Mutations in a nanobody designed against a DUF1801 domain-containing protein

The starting design was a nanobody (VHH) that used all three CDRs and part of its framework to sit against strands and loops of a DUF1801 domain-containing protein from the Bacteroidota/Chlorobiota group.

Target: MNYSKAVSDYINFAPSDQFEILETLRKLIHTNVKNVSEAIKWNMPVFSNPKNFCYLQSTKNHVTLGFYNPERINDSANLLEGTGKVMKHVKIKSKDEINTELFSKWLKIVSS

Starting design: EVQLVESGGGLVQAGGSLRLSCVASGITSPLEFMAWYRQPPGNERDWVATIYDAGTVYADSVKGRFTVSRDNAKNTLYLQMNSLEPEDTATYYCWDDFREIWGQGTLVTVSS

Computed backbone of the complex, before any changes:
Amino acid sequence: MNYSKAVSDYINFAPSDQFEILETLRKLIHTNVKNVSEAIKWNMPVFSNPKNFCYLQSTKNHVTLGFYNPERINDSANLLEGTGKVMKHVKIKSKDEINTELFSKWLKIVSS
Amino acid sequence: EVQLVESGGGLVQAGGSLRLSCVASGITSPLEFMAWYRQPPGNERDWVATIYDAGTVYADSVKGRFTVSRDNAKNTLYLQMNSLEPEDTATYYCWDDFREIWGQGTLVTVSS
Repeated sequence: MNYSKAVSDYINFAPSDQFEILETLRKLIHTNVKNVSEAIKWNMPVFSNPKNFCYLQSTKNHVTLGFYNPERINDSANLLEGTGKVMKHVKIKSKDEINTELFSKWLKIVSS
Repeated sequence: EVQLVESGGGLVQAGGSLRLSCVASGITSPLEFMAWYRQPPGNERDWVATIYDAGTVYADSVKGRFTVSRDNAKNTLYLQMNSLEPEDTATYYCWDDFREIWGQGTLVTVSS
């Protein structure tokens, strides 16, 4: 796993209730996408292979998992938020909200 | 508090040009994920163009006539509109995807 110190520091300094959420999502990204690079961009973790395909953001009340190229995702349950054309996201307030199977499918689609 | 303010709208003859500006205030990081939308009279808000880290994308109806650009030193997003048609008449809004903020809009009227 190509874990960068900068992203590790970001996660360690996040609110304590978000640490497990961020670490779970980071592992999910690396598990489902080969040769992932990660860096801090715009004050948040951004993941690429080789193009940027997703990001994580710690906010006061939730963790955001953002996706590039959301038009490629078949979101039948209408879970993606945002009015952006090139990026959409989900907001995650607890580990229980992490849909591992669904997010794995989406990560593979947006990184291919 | 972040605010977006559009300007540059007005009355123009068909075939003419206008340049719209969207100035961001209260930001601490660059404008990386920005878009233009427009709302024709009596209609829904339509996507026009997006600028993001990987480049620019345009709606088919404006491709080749409109150009989005950005000046990060001035925290300003631009929309250059050439070869204007009456169907381009709308209130134009800028949108910040990360911050999920709309501007107040600027009216463009294209007369035949």

Numbering is sequential along each chain and follows no antibody scheme. Binder F33 (CDR1) and F98 (CDR3) lay on a largely hydrophobic surface formed by target W42, M44, Y55, Y68 and M87. CDR2 gathered around target Y68, while binder Y37, W47, T50, W95 and D97 met the target loop running from T83 to V86. Binder E100 formed a hydrogen bond with target H89 and a salt bridge with target K91.

All structures were computed, and each mutation's effect was inferred from the modelled interface rather than measured. Each mutant was built on and compared with the working design, the best up to that point.

1. A54Q lengthened a CDR2 residue that had no steady contact with the target. Against the starting design, it was predicted to give a better binder, and it was kept. Q54 packed against target K51 and Y68 and hydrogen-bonded to the backbone of target N52, probably because glutamine could span a gap that alanine could not. Elsewhere, binder W102 came to rest on target T83, while binder W95 lost its hydrogen bond there.

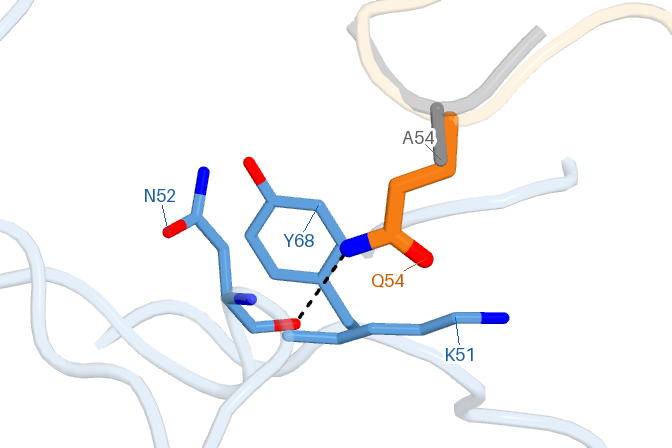
A54Q beside target K51, N52 and Y68, with the old side chain gray, the new one orange and target residues blue. Throughout, dashed lines are the polar contacts of just the one model drawn; the text counts only contacts that most of the models share.

2. P30D and E32M were made together in CDR1, where P30 had no steady contact and E32 lay against target W42. The mutant showed a predicted gain in affinity and became the working design. D30 made no steady contact either, and M32 took over the packing on W42. Methionine may suit an indole ring better than a charged glutamate does, but the contacts did not explain the gain or assign it to either mutation.

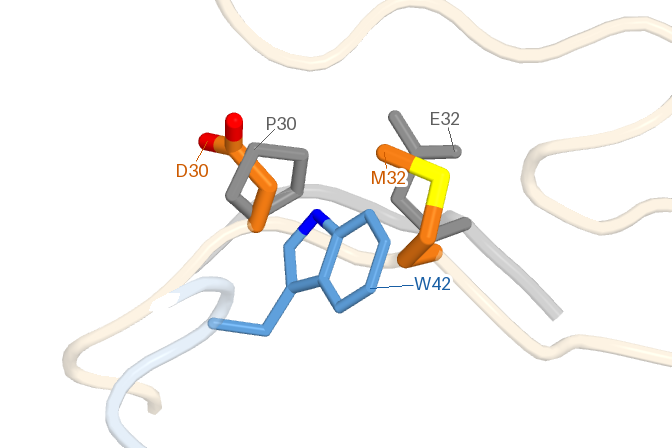
E32M and P30D with target W42.

3. A35P changed a CDR1 residue with no steady target contact, and W95H shrank a CDR3 residue that packed against target T83. With both included, the binder was expected to outbind the working design, and both were carried forward. P35 made no steady contact, and H95 only grazed T83. Binder F33 gained packing on target V86, whereas binder M32, D97 and W102 lost contacts with target W42, G84 and T83, respectively. The pair may have let the surfaces settle differently, although the contacts offered no clear explanation.

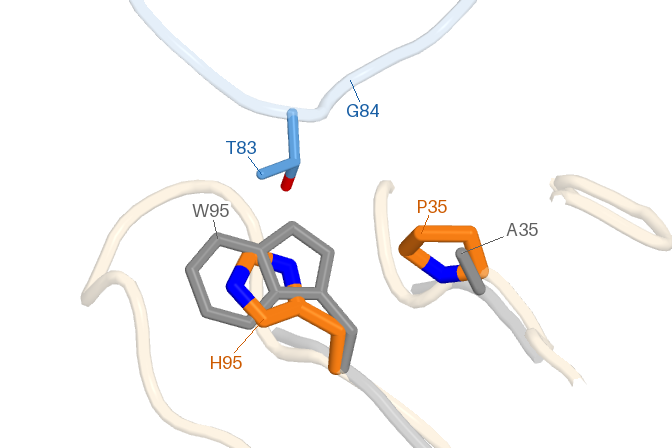
W95H and A35P with target T83 and G84.

4. D53E added a methylene to a CDR2 residue that packed against target W42 and Y68 and hydrogen-bonded to target N52 and Y68. The mutant was predicted to bind much more loosely and was dropped. E53 kept those contacts, but binder Y52 and Q54 both came off Y68, and Q54 lost its bond to the target N52 backbone. The longer side chain probably held its partners at the cost of displacing its neighbours.

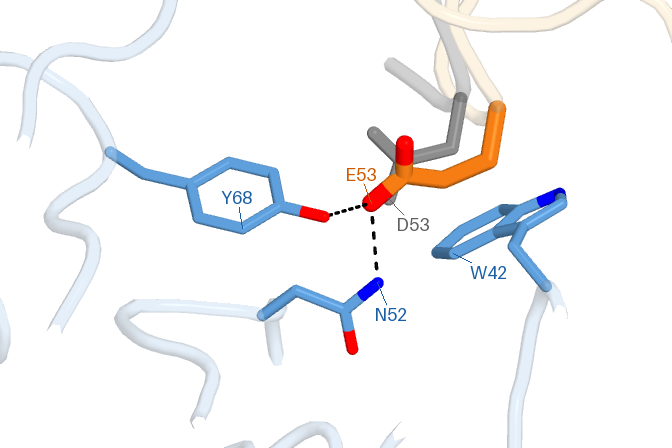
D53E among target W42, N52 and Y68.

5. F98Y added a hydroxyl to the CDR3 ring that nestled among target W42, M44, Y55 and M87. Relative to the working design, it was predicted to leave a far poorer binder and was not kept. The mutant could not be placed reliably on the target. The site may have had neither room nor a hydrogen-bonding partner for a polar group at the ring's tip.

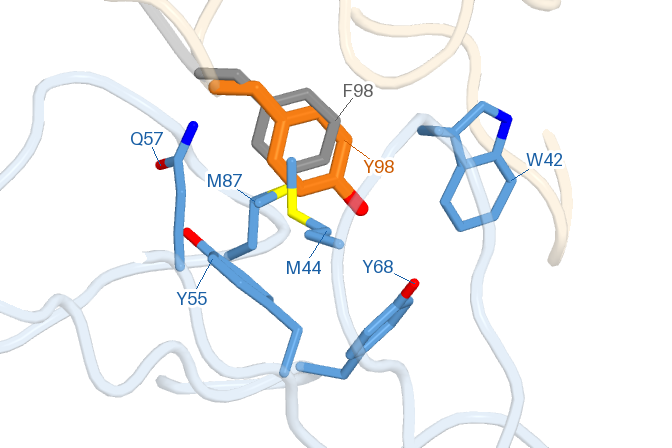
F98Y with target W42, M44, Y55, Q57, Y68 and M87.

6. Y52R replaced a CDR2 ring that rested on target Y68 and V86, and H95I replaced the CDR3 histidine that grazed target T83. The pair brought a large predicted loss in affinity and was discarded. No dependable binding arrangement emerged. A long, positive side chain may have been unwelcome on this lysine-rich face of the target, but the effects of the two mutations could not be separated.

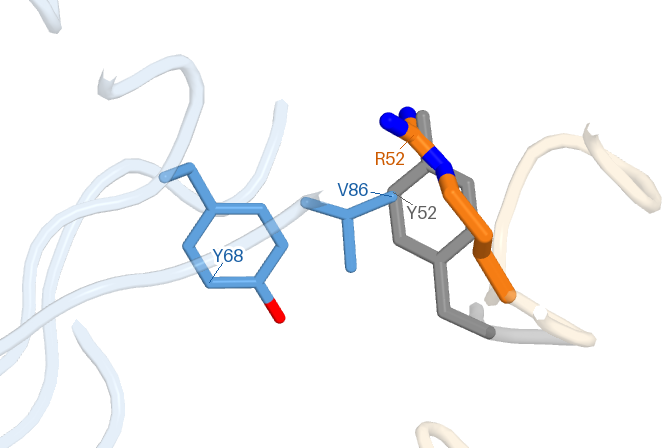
Y52R, laid onto the earlier design's pose, with target Y68 and V86.

7. Y52N put a small, neutral amide in place of the same ring on target Y68 and V86. Carrying it, the binder was expected to fall far short of the working design, which was retained. The mutant's position on the target was again uncertain. Asparagine presumably gave up the ring's packing without supplying anything that compensated.

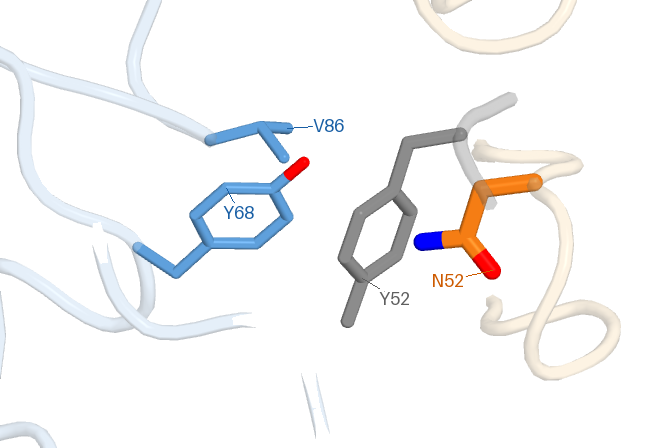
Y52N with target Y68 and V86.

8. D30N neutralised a CDR1 residue that, in the working design, now packed against and hydrogen-bonded to target W42. F98M replaced the ring among target W42, M44, Y55 and M87. The mutant was predicted to bind far more weakly and was set aside. N30 preserved the aspartate's contacts, but M98 held only M44 and Y55. Binder F33 also left target V86, though binder M32 and E100 gained packing on target W42 and H89. Poorer filling of the hydrophobic site seemed the likelier cause, but neither mutation was tested alone.

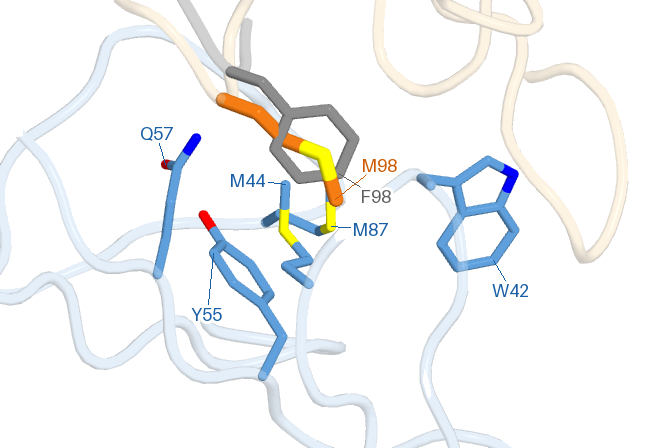
F98M with target W42, M44, Y55, Q57 and M87.

9. F33K put a charge where a CDR1 ring touched target W42, Y68, V86 and M87, and F98W enlarged the CDR3 ring that shared W42 and M87 with it. Together they were predicted to make a much poorer binder and were not adopted. Modelling found no convincing pose. Either burying a lysine or crowding in a tryptophan could have disrupted the hydrophobic centre.

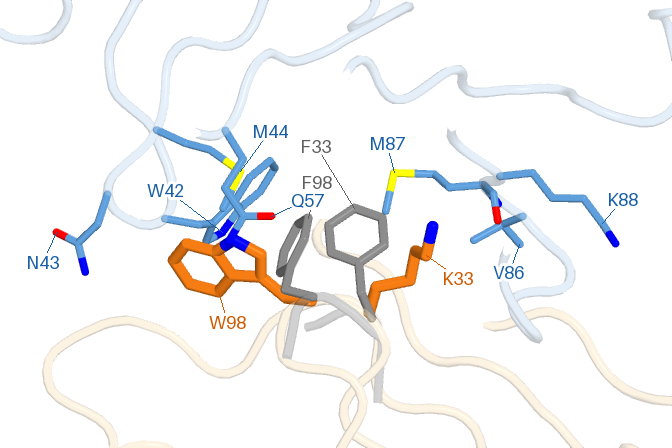
F98W and F33K, laid onto the earlier design's pose, with target W42, N43, M44, Q57, V86, M87 and K88.

10. D97E extended a CDR3 residue that only brushed target T83 and G84. Predicted affinity was about the same, and the working design stood. E97 came near the whole target stretch from T83 to M87 without gripping it. Binder M32 gained packing on target W42 and the binder F98 backbone bonded to target Q57, but binder F33 lost target V86. These small changes may have cancelled out.

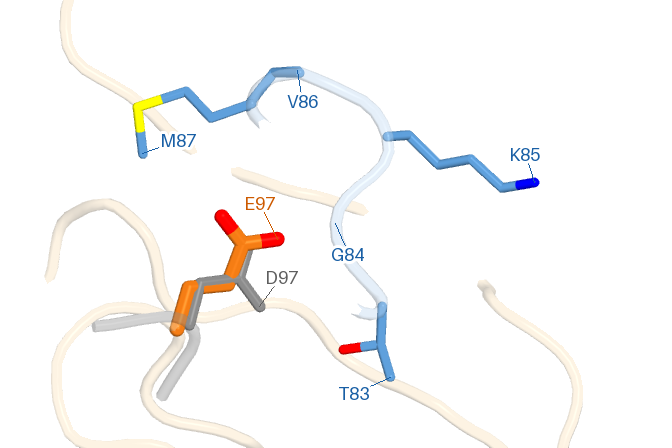
D97E along target T83, G84, K85, V86 and M87.

11. Y52F removed the hydroxyl from the ring on target Y68 and V86, and was combined with D97E at the position brushing target T83 and G84. With this pair, the binder was expected to underperform the working design, and the mutant was dropped. It adopted a different pose, with F52 on target W42 and M44, and E97 packing on W42 and forming a salt bridge with target K41. Since D97E alone had been neutral, the missing hydroxyl probably mattered, at least in this combination.

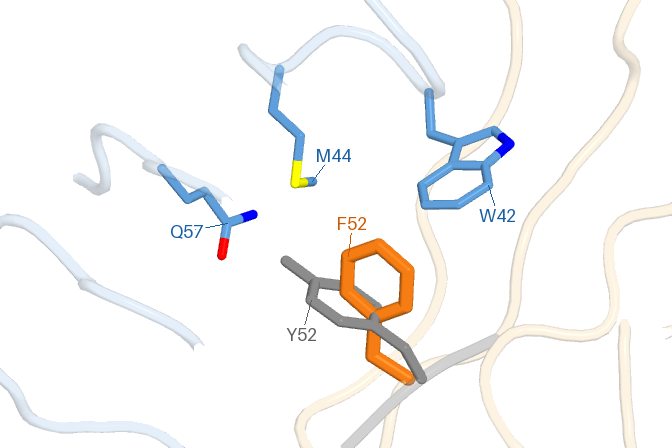
Y52F, with the old binder laid onto the new pose, beside target W42, M44 and Q57.

12. M32Y placed an aromatic ring at a CDR1 position that was only lightly touching target W42. The mutant was predicted to bind much as before and was not taken forward. Y32 packed against W42, and binder T28 gained a hydrogen bond to target N43. These additions apparently counted for little, perhaps because they lay at the edge of the interface.

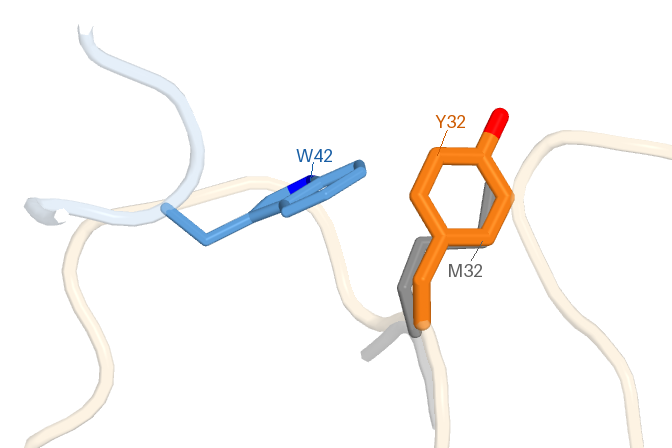
M32Y beside target W42.

13. L31Q changed a CDR1 residue without steady target contact, and Y52D put a short acid in place of the ring on target Y68 and V86. Against the working design, the pair was predicted to yield a better binder, and both were kept. The pose shifted, with D52 on target W42 and Q31 just reaching target W42 and N43. Binder P35 met target V86, and binder Y37 packed on target G84 and moved its hydrogen bond from the T83 backbone to that of K85. Binder F33 left target Y68, and binder W47 left target K85. Given the result with asparagine, negative charge near the target's lysines may have favored the new seating, but a contribution from L31Q could not be excluded.

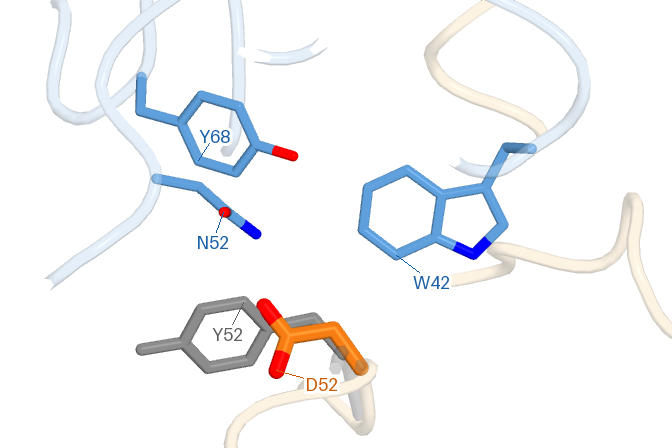
Y52D, with the old binder laid onto the new pose, beside target W42, N52 and Y68.

14. F33S shrank the CDR1 ring, which in the shifted pose packed against target W42, V86 and M87. The result was a steep predicted drop in affinity, and F33 was retained. S33 touched only W42. New contacts from binder Q31 and R99 to W42 apparently could not make up for the hydrophobic packing lost at V86 and M87.

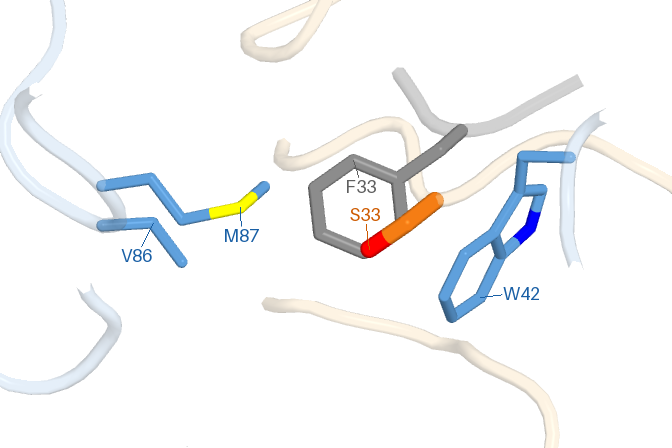
F33S with target W42, V86 and M87.

15. D53G removed a CDR2 side chain that now packed against target K41 and W42, formed a salt bridge with K41 and hydrogen-bonded to target N52. With glycine there, the binder was expected to trail the working design by a wide margin, so D53 stayed. G53 made only glancing contact with W42, and binder Q54 lost its bonds to the backbone of target P50 and N52. As the glutamate mutant had also suggested, aspartate probably both engaged the target and positioned its neighbour.

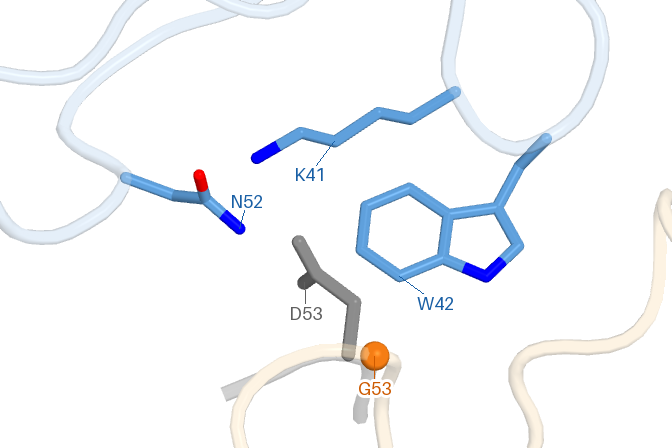
D53G with target K41, W42 and N52.

16. F33L substituted an aliphatic side chain for the ring on target W42, V86 and M87. The mutant was predicted to bind much more loosely and was discarded. L33 kept only M87, and binder E100 lost a hydrogen bond to target T83, although binder Q54 gained packing on target N52. Hydrophobicity alone seemed insufficient: like serine, leucine probably lacked the breadth to span this surface.

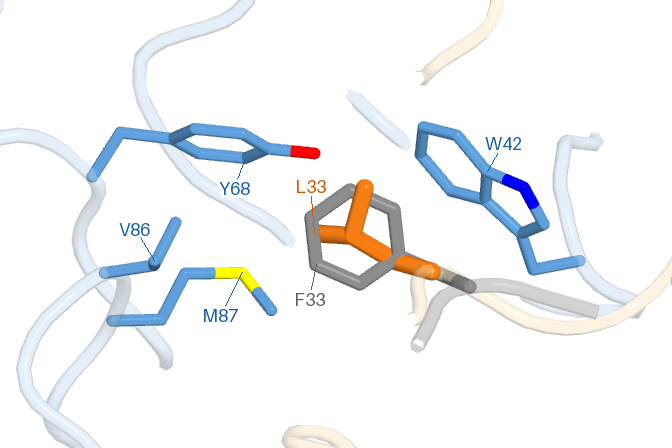
F33L with target W42, Y68, V86 and M87.

17. D97E was made in the shifted pose, where D97 packed against target M87 and hydrogen-bonded to its backbone. Compared with the working design, it was predicted to leave a better binder and was kept. E97 packed against both target V86 and M87 and bonded to the backbone of each. The extra methylene, of no benefit in the earlier pose, probably helped now that the acid was already seated against this backbone.

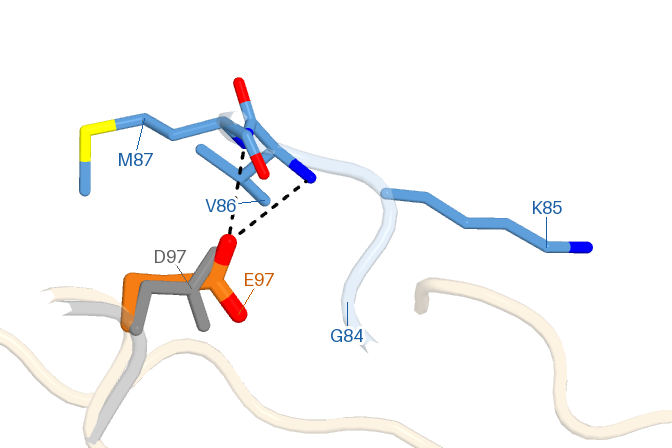
D97E along target G84, K85, V86 and M87.

Mutant 17 was the best design overall, carrying P30D, L31Q, E32M, A35P, Y52D, A54Q, W95H and D97E. Its interface was modelled with confidence, and it was predicted to bind far better than the starting design.

Final design: EVQLVESGGGLVQAGGSLRLSCVASGITSDQMFMPWYRQPPGNERDWVATIDDQGTVYADSVKGRFTVSRDNAKNTLYLQMNSLEPEDTATYYCHDEFREIWGQGTLVTVSS

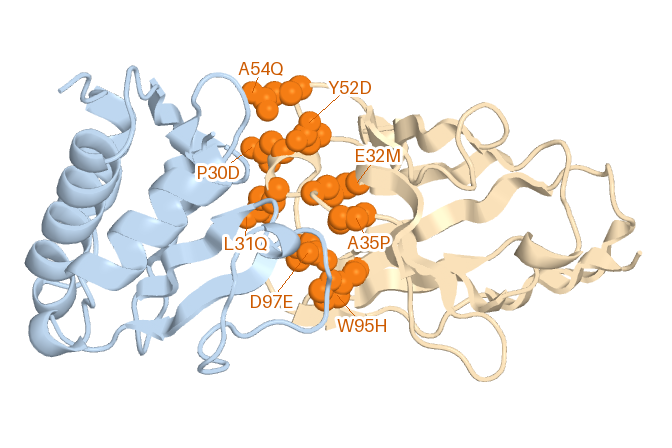
The final complex, with the target pale blue, the binder pale orange and side chains differing from the start as orange spheres.

For this target, the predictions favored a hydrophobic centre flanked by polar anchors. Phenylalanines at binder positions 33 and 98 covered target W42, M44, Y55, V86 and M87. On one flank, a short acid at binder 53 paired with target K41 and N52, and glutamine at 54 reached the backbone of target P50 and N52. Aspartate at binder 52 was favored together with glutamine at 31. On the other flank, binder Y37 and, in the shifted pose, glutamate at 97 bonded to the target backbone from K85 to M87. Binder E100 and W102 held target T83, and binder D46 formed a salt bridge with target K85.

The predictions disfavored serine or leucine at binder 33, a hydroxyl on the ring at 98, a longer or absent side chain at 53, and asparagine at 52. Lysine at 33, methionine or tryptophan at 98, and arginine or phenylalanine at 52 also fared poorly, though each was tested only in combination. Binder position 32 accepted methionine and tyrosine about equally.